The surface this binder covers is a patchwork of loops, strands and helix, where exposed aromatic rings sit among lysines, arginines and open backbone groups. It belongs to a bacterial protein of the pyridoxamine 5'-phosphate oxidase family.

The target sequence: MKLSNYFDKVKGFGTLSTADSKGNVNASAISKPFVVDEGTVAFVMTNNLTHRNLRSNPRAAYFFIEKSEKYDGVRLHLTKIRESRDMAAIEEIRKKRYPIFSTKYSQASKYAVYFNVDKVLPLVAAGVLKRGVTQQ

The starting design, a 66-residue minibinder: MEELKKLAKELAEIIYPFPDWDDILESAFELAHIAYINDDLTEKEYKIIQQVLDDMYEEILERKKQ

Structure prediction before any mutation:
């Protein structure tokens, strides 16, 4: 499955989960990632709690549930590899994922944060929610 | 509109005291965007929500200058 085709075509809701160095977790709503290539995704964020957690702990998980009645989706296990404040990189991601209107919010300090995609998993284990744990 | 600016000031007043007001506001922007791309909001509704959020952001920044 190609992540770029998937996120370009599939509507849904997602969260990005992070943790600080002590393991205190956070989950925030976030729009679909920009797919740089099949092993690399990017999100735009301000210096929010998500971003601050990633300073000391590069691990993240992206949970995505499709807009459908079947609870389909994906889970991405991610590791931050770099970030950029380059306005061109940020604008490329914003154009793809954000129909831009807000001028005041767009002036906030933002980062393009890049992650390796460590794993791509189905949203739920196969058959667990639909059939119970017939093999488990 | 004057009614929307009044609403934005009231909402900013509610979230301004929270140490994570910026995360709260950013989540609202993200949720509005997600709702729009999922066809749960019209373009007109999305623009109105963005304007209110933008006015809230400006109000909070103005208060922090003082």
């Amino acid at each position: 499955m190609k992540l770029s085709n998937y996120f370009d075509k599939v509507k849904g809701f997602g969260t990005l989960s992070t943790a600080d160095s002590k393991g205190n977790v956070n989950a925030s709503a976030i729009s679909k990632p920009f797919v740089v290539d099949e092993g690399t995704v990017a999100f735009v964020m301000t210096n929010n709690l998500t971003h601050r957690n990633l300073r000391s702990n590069p691990r993240a998980a992206y949970f995505f549930i499709e807009k459908s009645e079947k609870y389909d989706g994906v889970r991405l296990h991610l590791t931050k590899i770099r970030e950029s404040r380059d306005m061109a990189a940020i604008e490329e991601i914003r154009k793809k994922r954000y129909p831009i209107f807000s001028t005041k919010y767009s002036q906030a300090s933002k980062y393009a944060v890049y992650f390796n995609v460590d794993k791509v998993l189905p949203l739920v284990a196969a058959g667990v929610l639909k059939r119970g744990v017939t093999q488990q | 509109m004057e009614e929307l600016k009044k609403l934005a000031k009231e909402l900013a007043e509610i979230i301004y005291p929270f140490p994570d007001w910026d995360d709260i506001l950013e989540s609202a922007f993200e949720l509005a965007h997600i709702a729009y791309i999922n066809d749960d909001l019209t373009e007109k509704e999305y623009k109105i929500i963005q304007q209110v959020l933008d006015d809230m952001y400006e109000e909070i920044l103005e208060r922090k200058k003082q």

Every structure and outcome here is a computer prediction, and none is a lab measurement.

The binder's second helix runs from the target's L49 and R52 past its S31 to its G12 and K67, while the third helix meets the target between F101 and Y105. Each mutant is built on the baseline, meaning the best design so far, and compared with it. Edits are always to the binder.

The predicted outcome of D40E with E58D is no real change in binding. The longer glutamate at 40 gives up a salt bridge to the target's K67, while the shorter aspartate at 58 keeps its bridge to the target's K104. New packing on the target's I100 may offset the loss. The starting design remains the baseline.

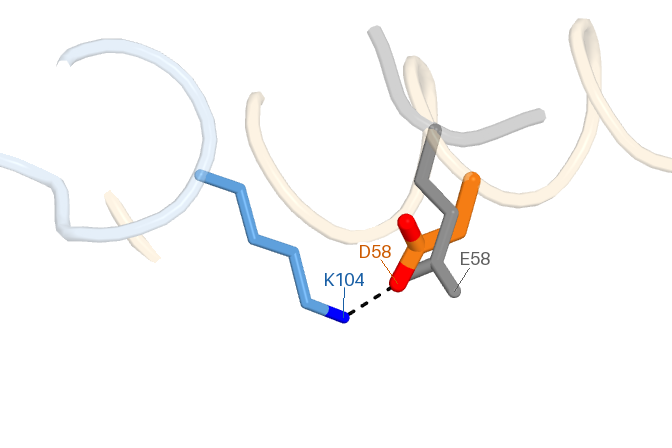
E58D beside the target's K104, with the old side chain gray, the new one orange and the target blue. In every panel, a dashed line is a polar contact in that particular model; the text goes by what most predictions agree on, which may be fewer bonds.

The D39Q, Y57L mutant underperforms the baseline in prediction. The binder's D39 only grazes the target's K11 and K67, while its Y57 rests on the target's Y105. Losing a charge or that ring pairing could matter, but the mutant has no reliable modelled position, so the cause stays open.

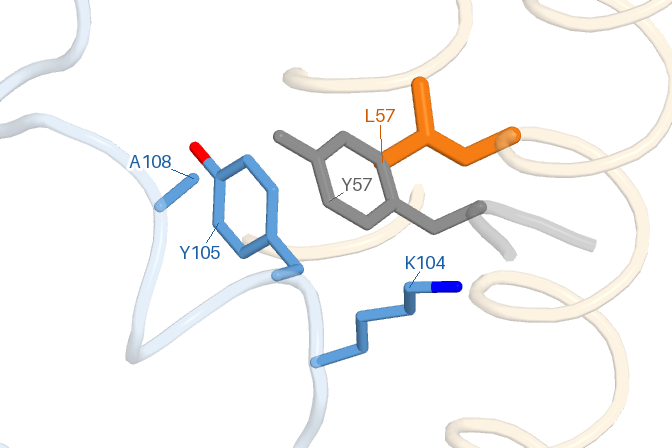
Y57L with the target's K104, Y105 and A108.

In simulations, D23V, L31M and E58D together bind less favorably than the baseline, and the binder cannot be placed with confidence. Its D23 normally pairs with the target's R52 and hydrogen bonds to the backbone of the target's L49, neither of which a valine side chain can do. Methionine may also disturb the packing of the binder's L31 on the target's F13 and A29.

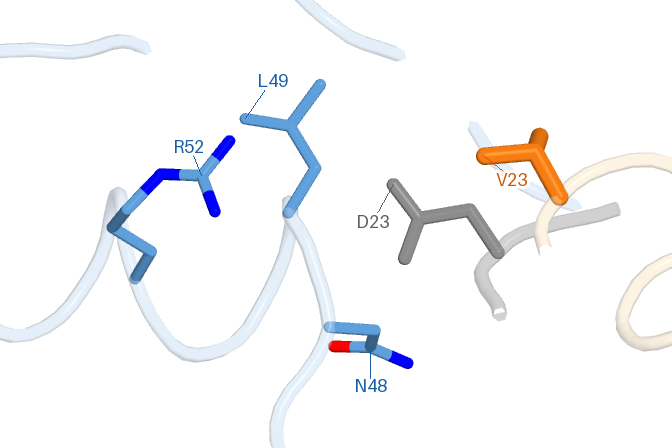
D23V with the target's N48, L49 and R52.

The computed effect of D23A, E26Y, F29L and I34L is negative, again without a dependable structure. The edits remove the acid facing the target's R52 and the one bonding to its T46, N48 and Y105, and they reshape the side chains against its Y105 and F13. No single edit can be blamed.

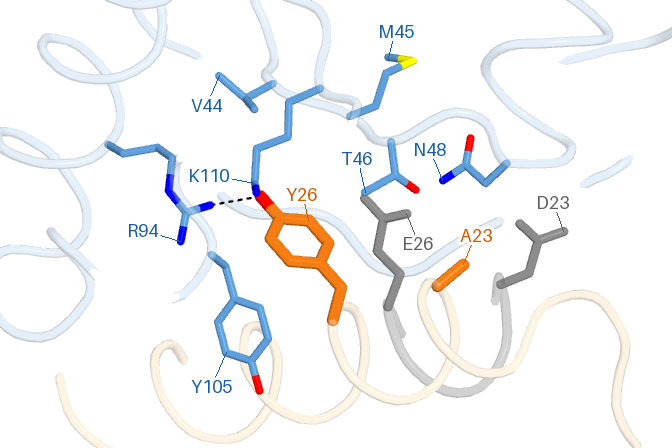
E26Y and D23A near the target's T46, N48 and Y105.

The outcome of I34V, Q50E and D54N is a predicted loss of binding. In the baseline, these positions meet the target's F13 and S31, its F101, and the backbone of its K104 and Y105, respectively. Valine offers less surface and asparagine drops a charge, though the modelled complex is too uncertain to show what matters.

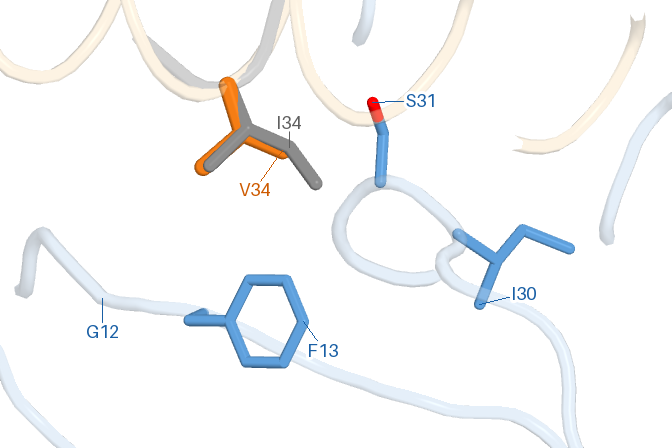
I34V with the target's G12, F13, I30 and S31.

Combining I34V, D39S, K47Q and Y57N gives a mutant predicted to fall short of the baseline. Its placement is unresolved. The binder's D39 and K47 make only glancing contact to begin with, so suspicion leans toward shrinking the side chains that lie on the target's F13 and Y105.

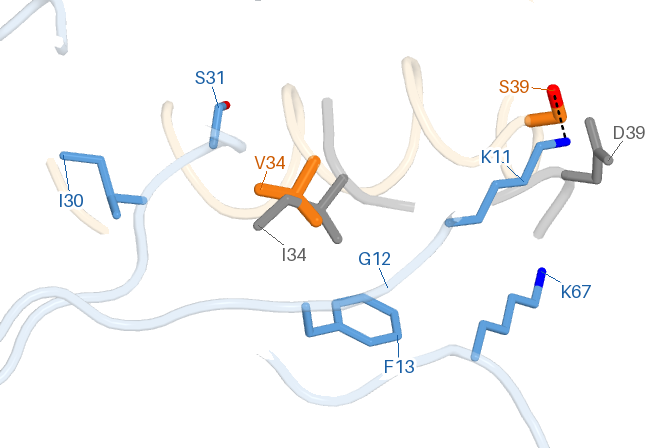
I34V and D39S with the target's K11, F13, S31 and K67.

Modelled with the target, the D22N, E26V, Y46N, E58D variant binds about as favorably as the baseline, which stays in place. Valine at 26 loses the glutamate's hydrogen bonds and simply leans on the target's T46. The new asparagines hardly reach the target, and aspartate at 58 keeps the salt bridge to the target's K104. The polar network at 26 appears dispensable in this company.

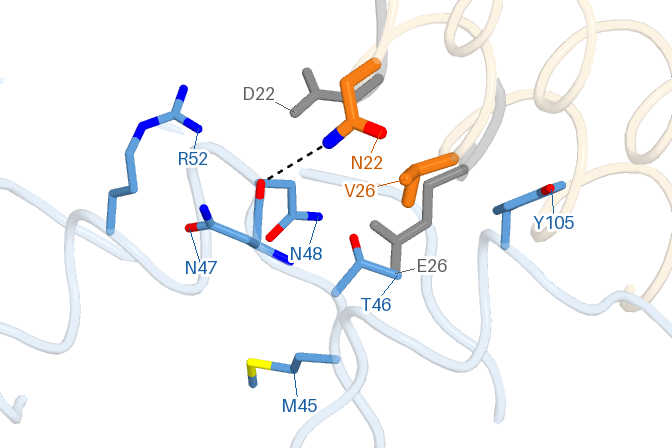
E26V and D22N with the target's T46, N47, N48 and Y105.

The predicted effect of E26D, F29Y and H33M is positive, and all three enter the baseline. Aspartate at 26 still bonds to the target's T46 and N48, and tyrosine at 29 adds the target's S102 to the existing contact with Y105. At 33, histidine's hydrogen bonds to the target's S31 and R97 give way to methionine packing on its Y98, I100 and Y105. A flexible, greasy side chain plausibly suits those rings, although the credit is shared.

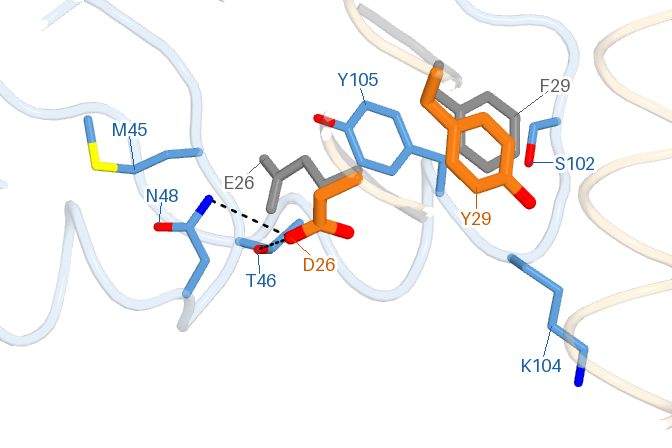
E26D and F29Y with the target's T46, N48, S102 and Y105.

The outcome of N38L, D40N, K47P and Q50F is a large predicted loss of binding, with no trustworthy complex to inspect. Leucine lacks the amide with which the binder's N38 reaches the target's G12 backbone, and asparagine at 40 cannot form a salt bridge with the target's K67. Phenylalanine at 50 forfeits bonds to the backbone of the target's F101 and S102, and proline may kink the third helix.

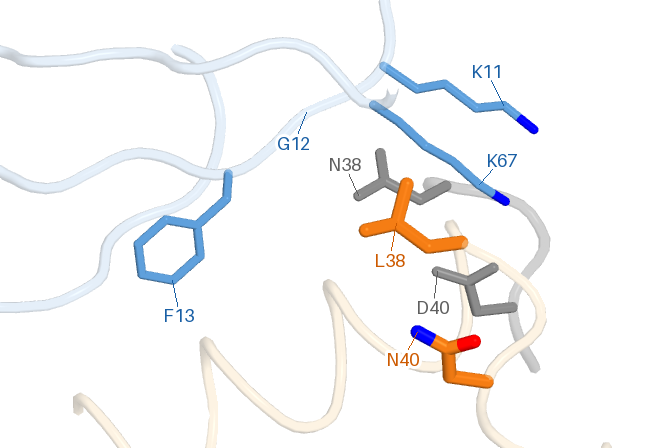
N38L and D40N with the target's K11, G12, F13 and K67.

Y29W, E30Y and I34N together are predicted to trail the baseline. The binder's E30 hydrogen bonds to the target's S31 and Y105, and larger rings at 29 and 30 could crowd that area. Asparagine at 34 would also put a polar group against the target's F13. These are guesses, since the model settles on no clear arrangement.

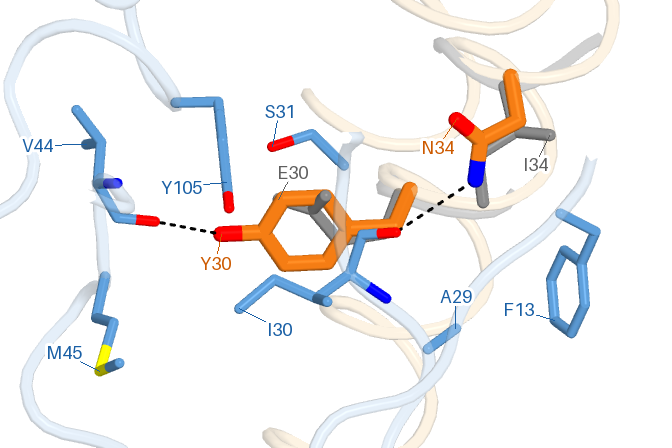
E30Y and I34N with the target's F13, I30, S31 and Y105.

In simulations, the I37E variant binds more favorably than the baseline, and it takes over. Isoleucine only packs on the target's Y98. Glutamate keeps that contact, lies along the target's R97 and forms salt bridges with both R97 and K32. This edit comes alone, so the gain is its own, probably because an acid complements those basic neighbors.

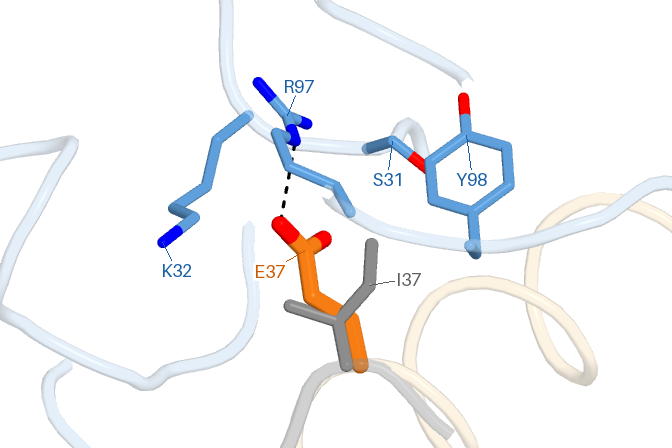
I37E with the target's S31, K32, R97 and Y98.

The computed effect of Y36D, D40Y, K47L and E58Q is strongly negative. Aspartate at 36 loses the tyrosine's packing on the target's Y98 and P99, and tyrosine at 40 touches the target's K67 without a salt bridge. Leucine at 47 shifts from the target's F101 to I100, while glutamine at 58 makes no lasting contact. Giving up both ring packing and a charge pair is a likely explanation.

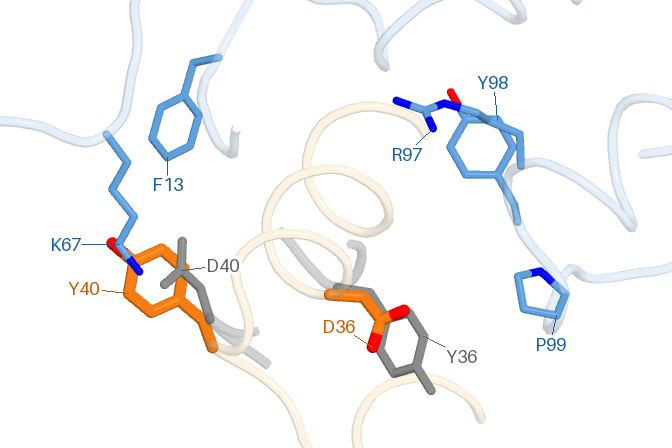
Y36D and D40Y with the target's K67, R97, Y98 and P99.

The predicted outcome of E30K, N38Y and E43Y is a steep loss of binding, and the binder's position becomes uncertain. Lysine reverses the charge at a position that bonds to the target's S31. Tyrosines replace the compact asparagine against the target's G12 and the glutamate on its F101, so crowding is another possible cause.

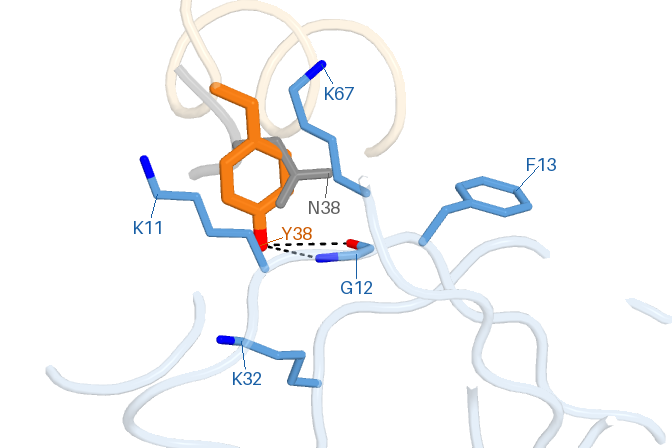
N38Y with the target's K11, G12, F13 and K67.

The Y16V, E30Q, Y46F, Q50G mutant is predicted to outperform the baseline, and all four edits are carried forward. Glutamine at 30 keeps the bond to the target's S31 backbone and trades the bond to that serine's side chain for one to the target's Y105. Phenylalanine at 46 loses a hydrogen bond but adds the target's Y98 to its packing on P99 and F101.

Glycine at 50 gives up its predecessor's hydrogen bonds, yet the binder's Y29 and M33 now reach the target's F101, perhaps because there is more room. Position 16 has no stable contact either way. Tighter nonpolar packing may explain the gain, though no edit is isolated.

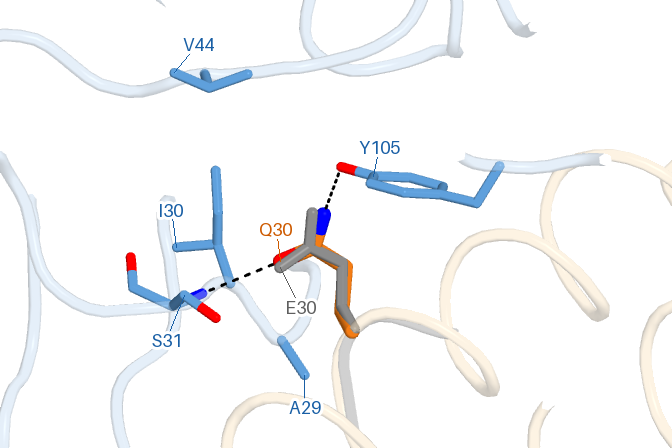
E30Q with the target's A29, I30, S31, V44 and Y105.

In the modelled complex, N38R, D39N, F46Q and E58V together bind far less favorably than the baseline. Salt bridges to the target's K11 and K104 vanish with the acids at 39 and 58. Arginine at 38 loses the bond to the target's G12 backbone and brings positive charge near its lysines. Glutamine at 46 holds the target's F101 but lets go of Y98 and P99.

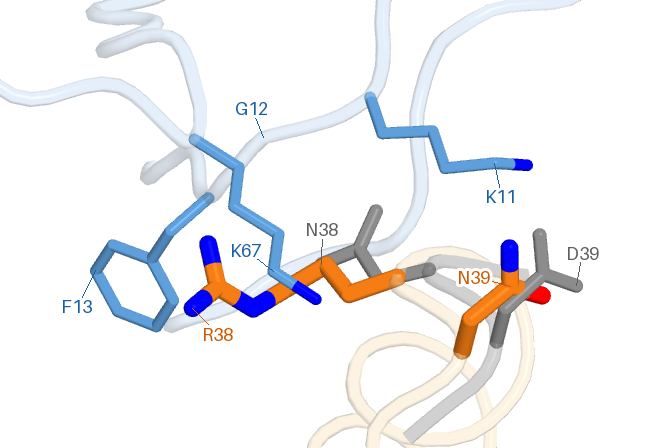
N38R and D39N with the target's K11, G12, F13 and K67.

The expected effect of D26S, M33L, F46I and L61K on binding is negative. Serine at 26 preserves the bonds to the target's T46 and N48, and position 61 stays clear of the interface. Leucine at 33 swaps the target's Y105 for S31, and isoleucine at 46 keeps only the target's F101. Thinner coverage of the aromatic patch seems the likeliest cost.

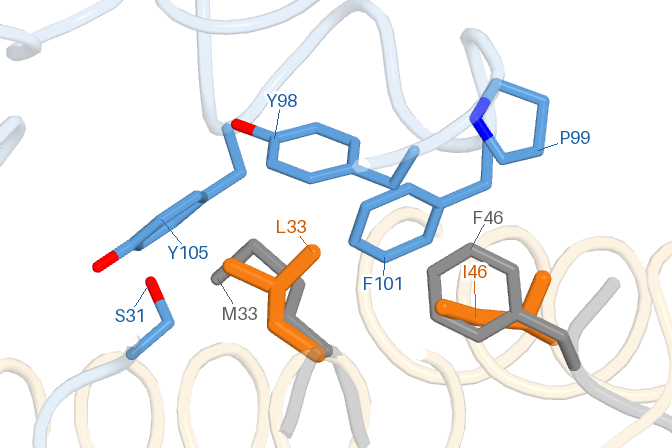
M33L and F46I with the target's S31, Y98, P99, F101 and Y105.

The outcome of Y57S with E58D is a predicted gain in binding, and this pair joins the baseline. Both positions still pack on the target's K104, and the salt bridge from 58 survives, while the binder's E37 loses its bridge to the target's R97. The contacts do not explain the improvement. They do show that position 57 can manage without a ring in this background.

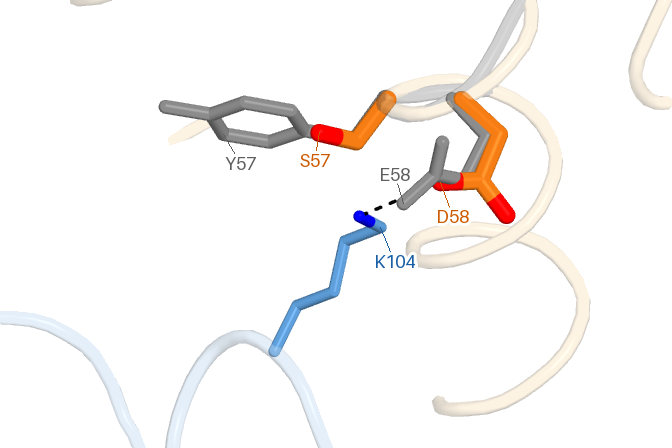
E58D and Y57S beside the target's K104.

With D23N, L31G and D58Y, the binder is predicted to fall far below the baseline. Asparagine at 23 loses both the salt bridge to the target's R52 and the bond to its L49 backbone. Glycine at 31 leaves the target's F13 and A29 behind and may loosen the helix. Tyrosine at 58 trades the bridge to the target's K104 for packing on Y105.

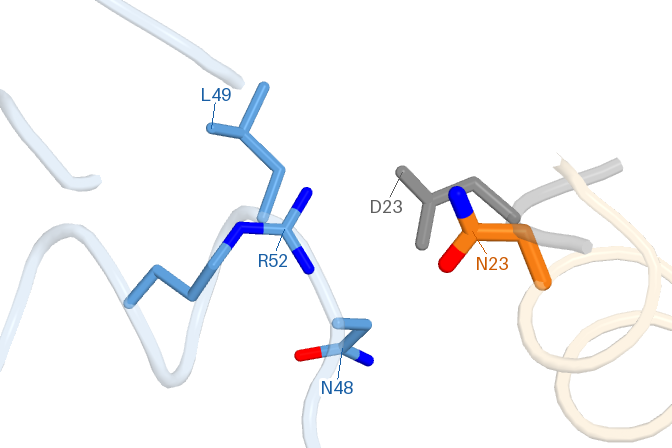
D23N with the target's N48, L49 and R52.

The best design overall is the baseline that includes Y57S and E58D, along with Y16V, E26D, F29Y, E30Q, H33M, I37E, Y46F and Q50G. It is predicted to bind far better than the start, and its interface is modelled with confidence.

Its sequence: MEELKKLAKELAEIIVPFPDWDDILDSAYQLAMIAYENDDLTEKEFKIIGQVLDDMSDEILERKKQ

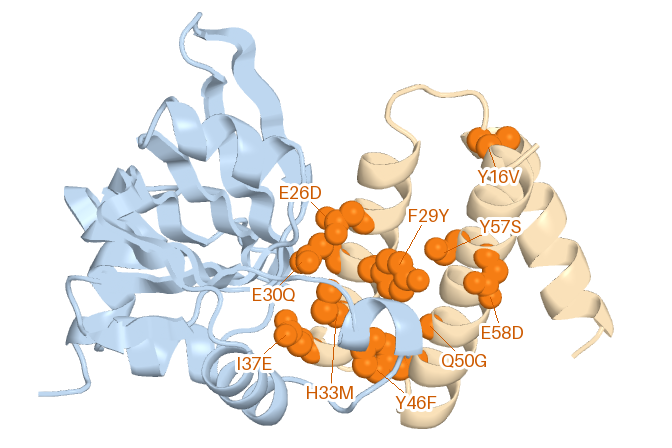
The whole final complex, with the target pale blue, the binder pale orange and side chains that differ from the start as orange spheres.

For this target, the predictions favor broad nonpolar packing surrounded by acids. The binder's Y29, M33, Y36 and F46 cover the target's Y98, P99, F101 and Y105, so aromatic rings and a flexible methionine suit that patch. The binder's L31 and I34 supply full-sized aliphatic side chains for the target's F13.

Around that packing, the favored design places aspartates at 23, 39, 40 and 58 opposite the target's R52, K11, K67 and K104, and another at 54 that bonds to the target's S102 and nearby backbone. Glutamate at 37 is the only edit shown to help by itself, although its salt bridges do not persist in the final model. Glutamine at 30 and asparagine at 38 provide amides for the backbone of the target's S31 and G12. Position 26 is more forgiving, and small residues work at 50 and 57.

The predictions argue against removing the acids at 23, 40 or 58, putting larger side chains at 38, or trimming the packing at 31, 34, 36 and 46. Those warnings all come from edits made in groups, so each is a lead to test singly.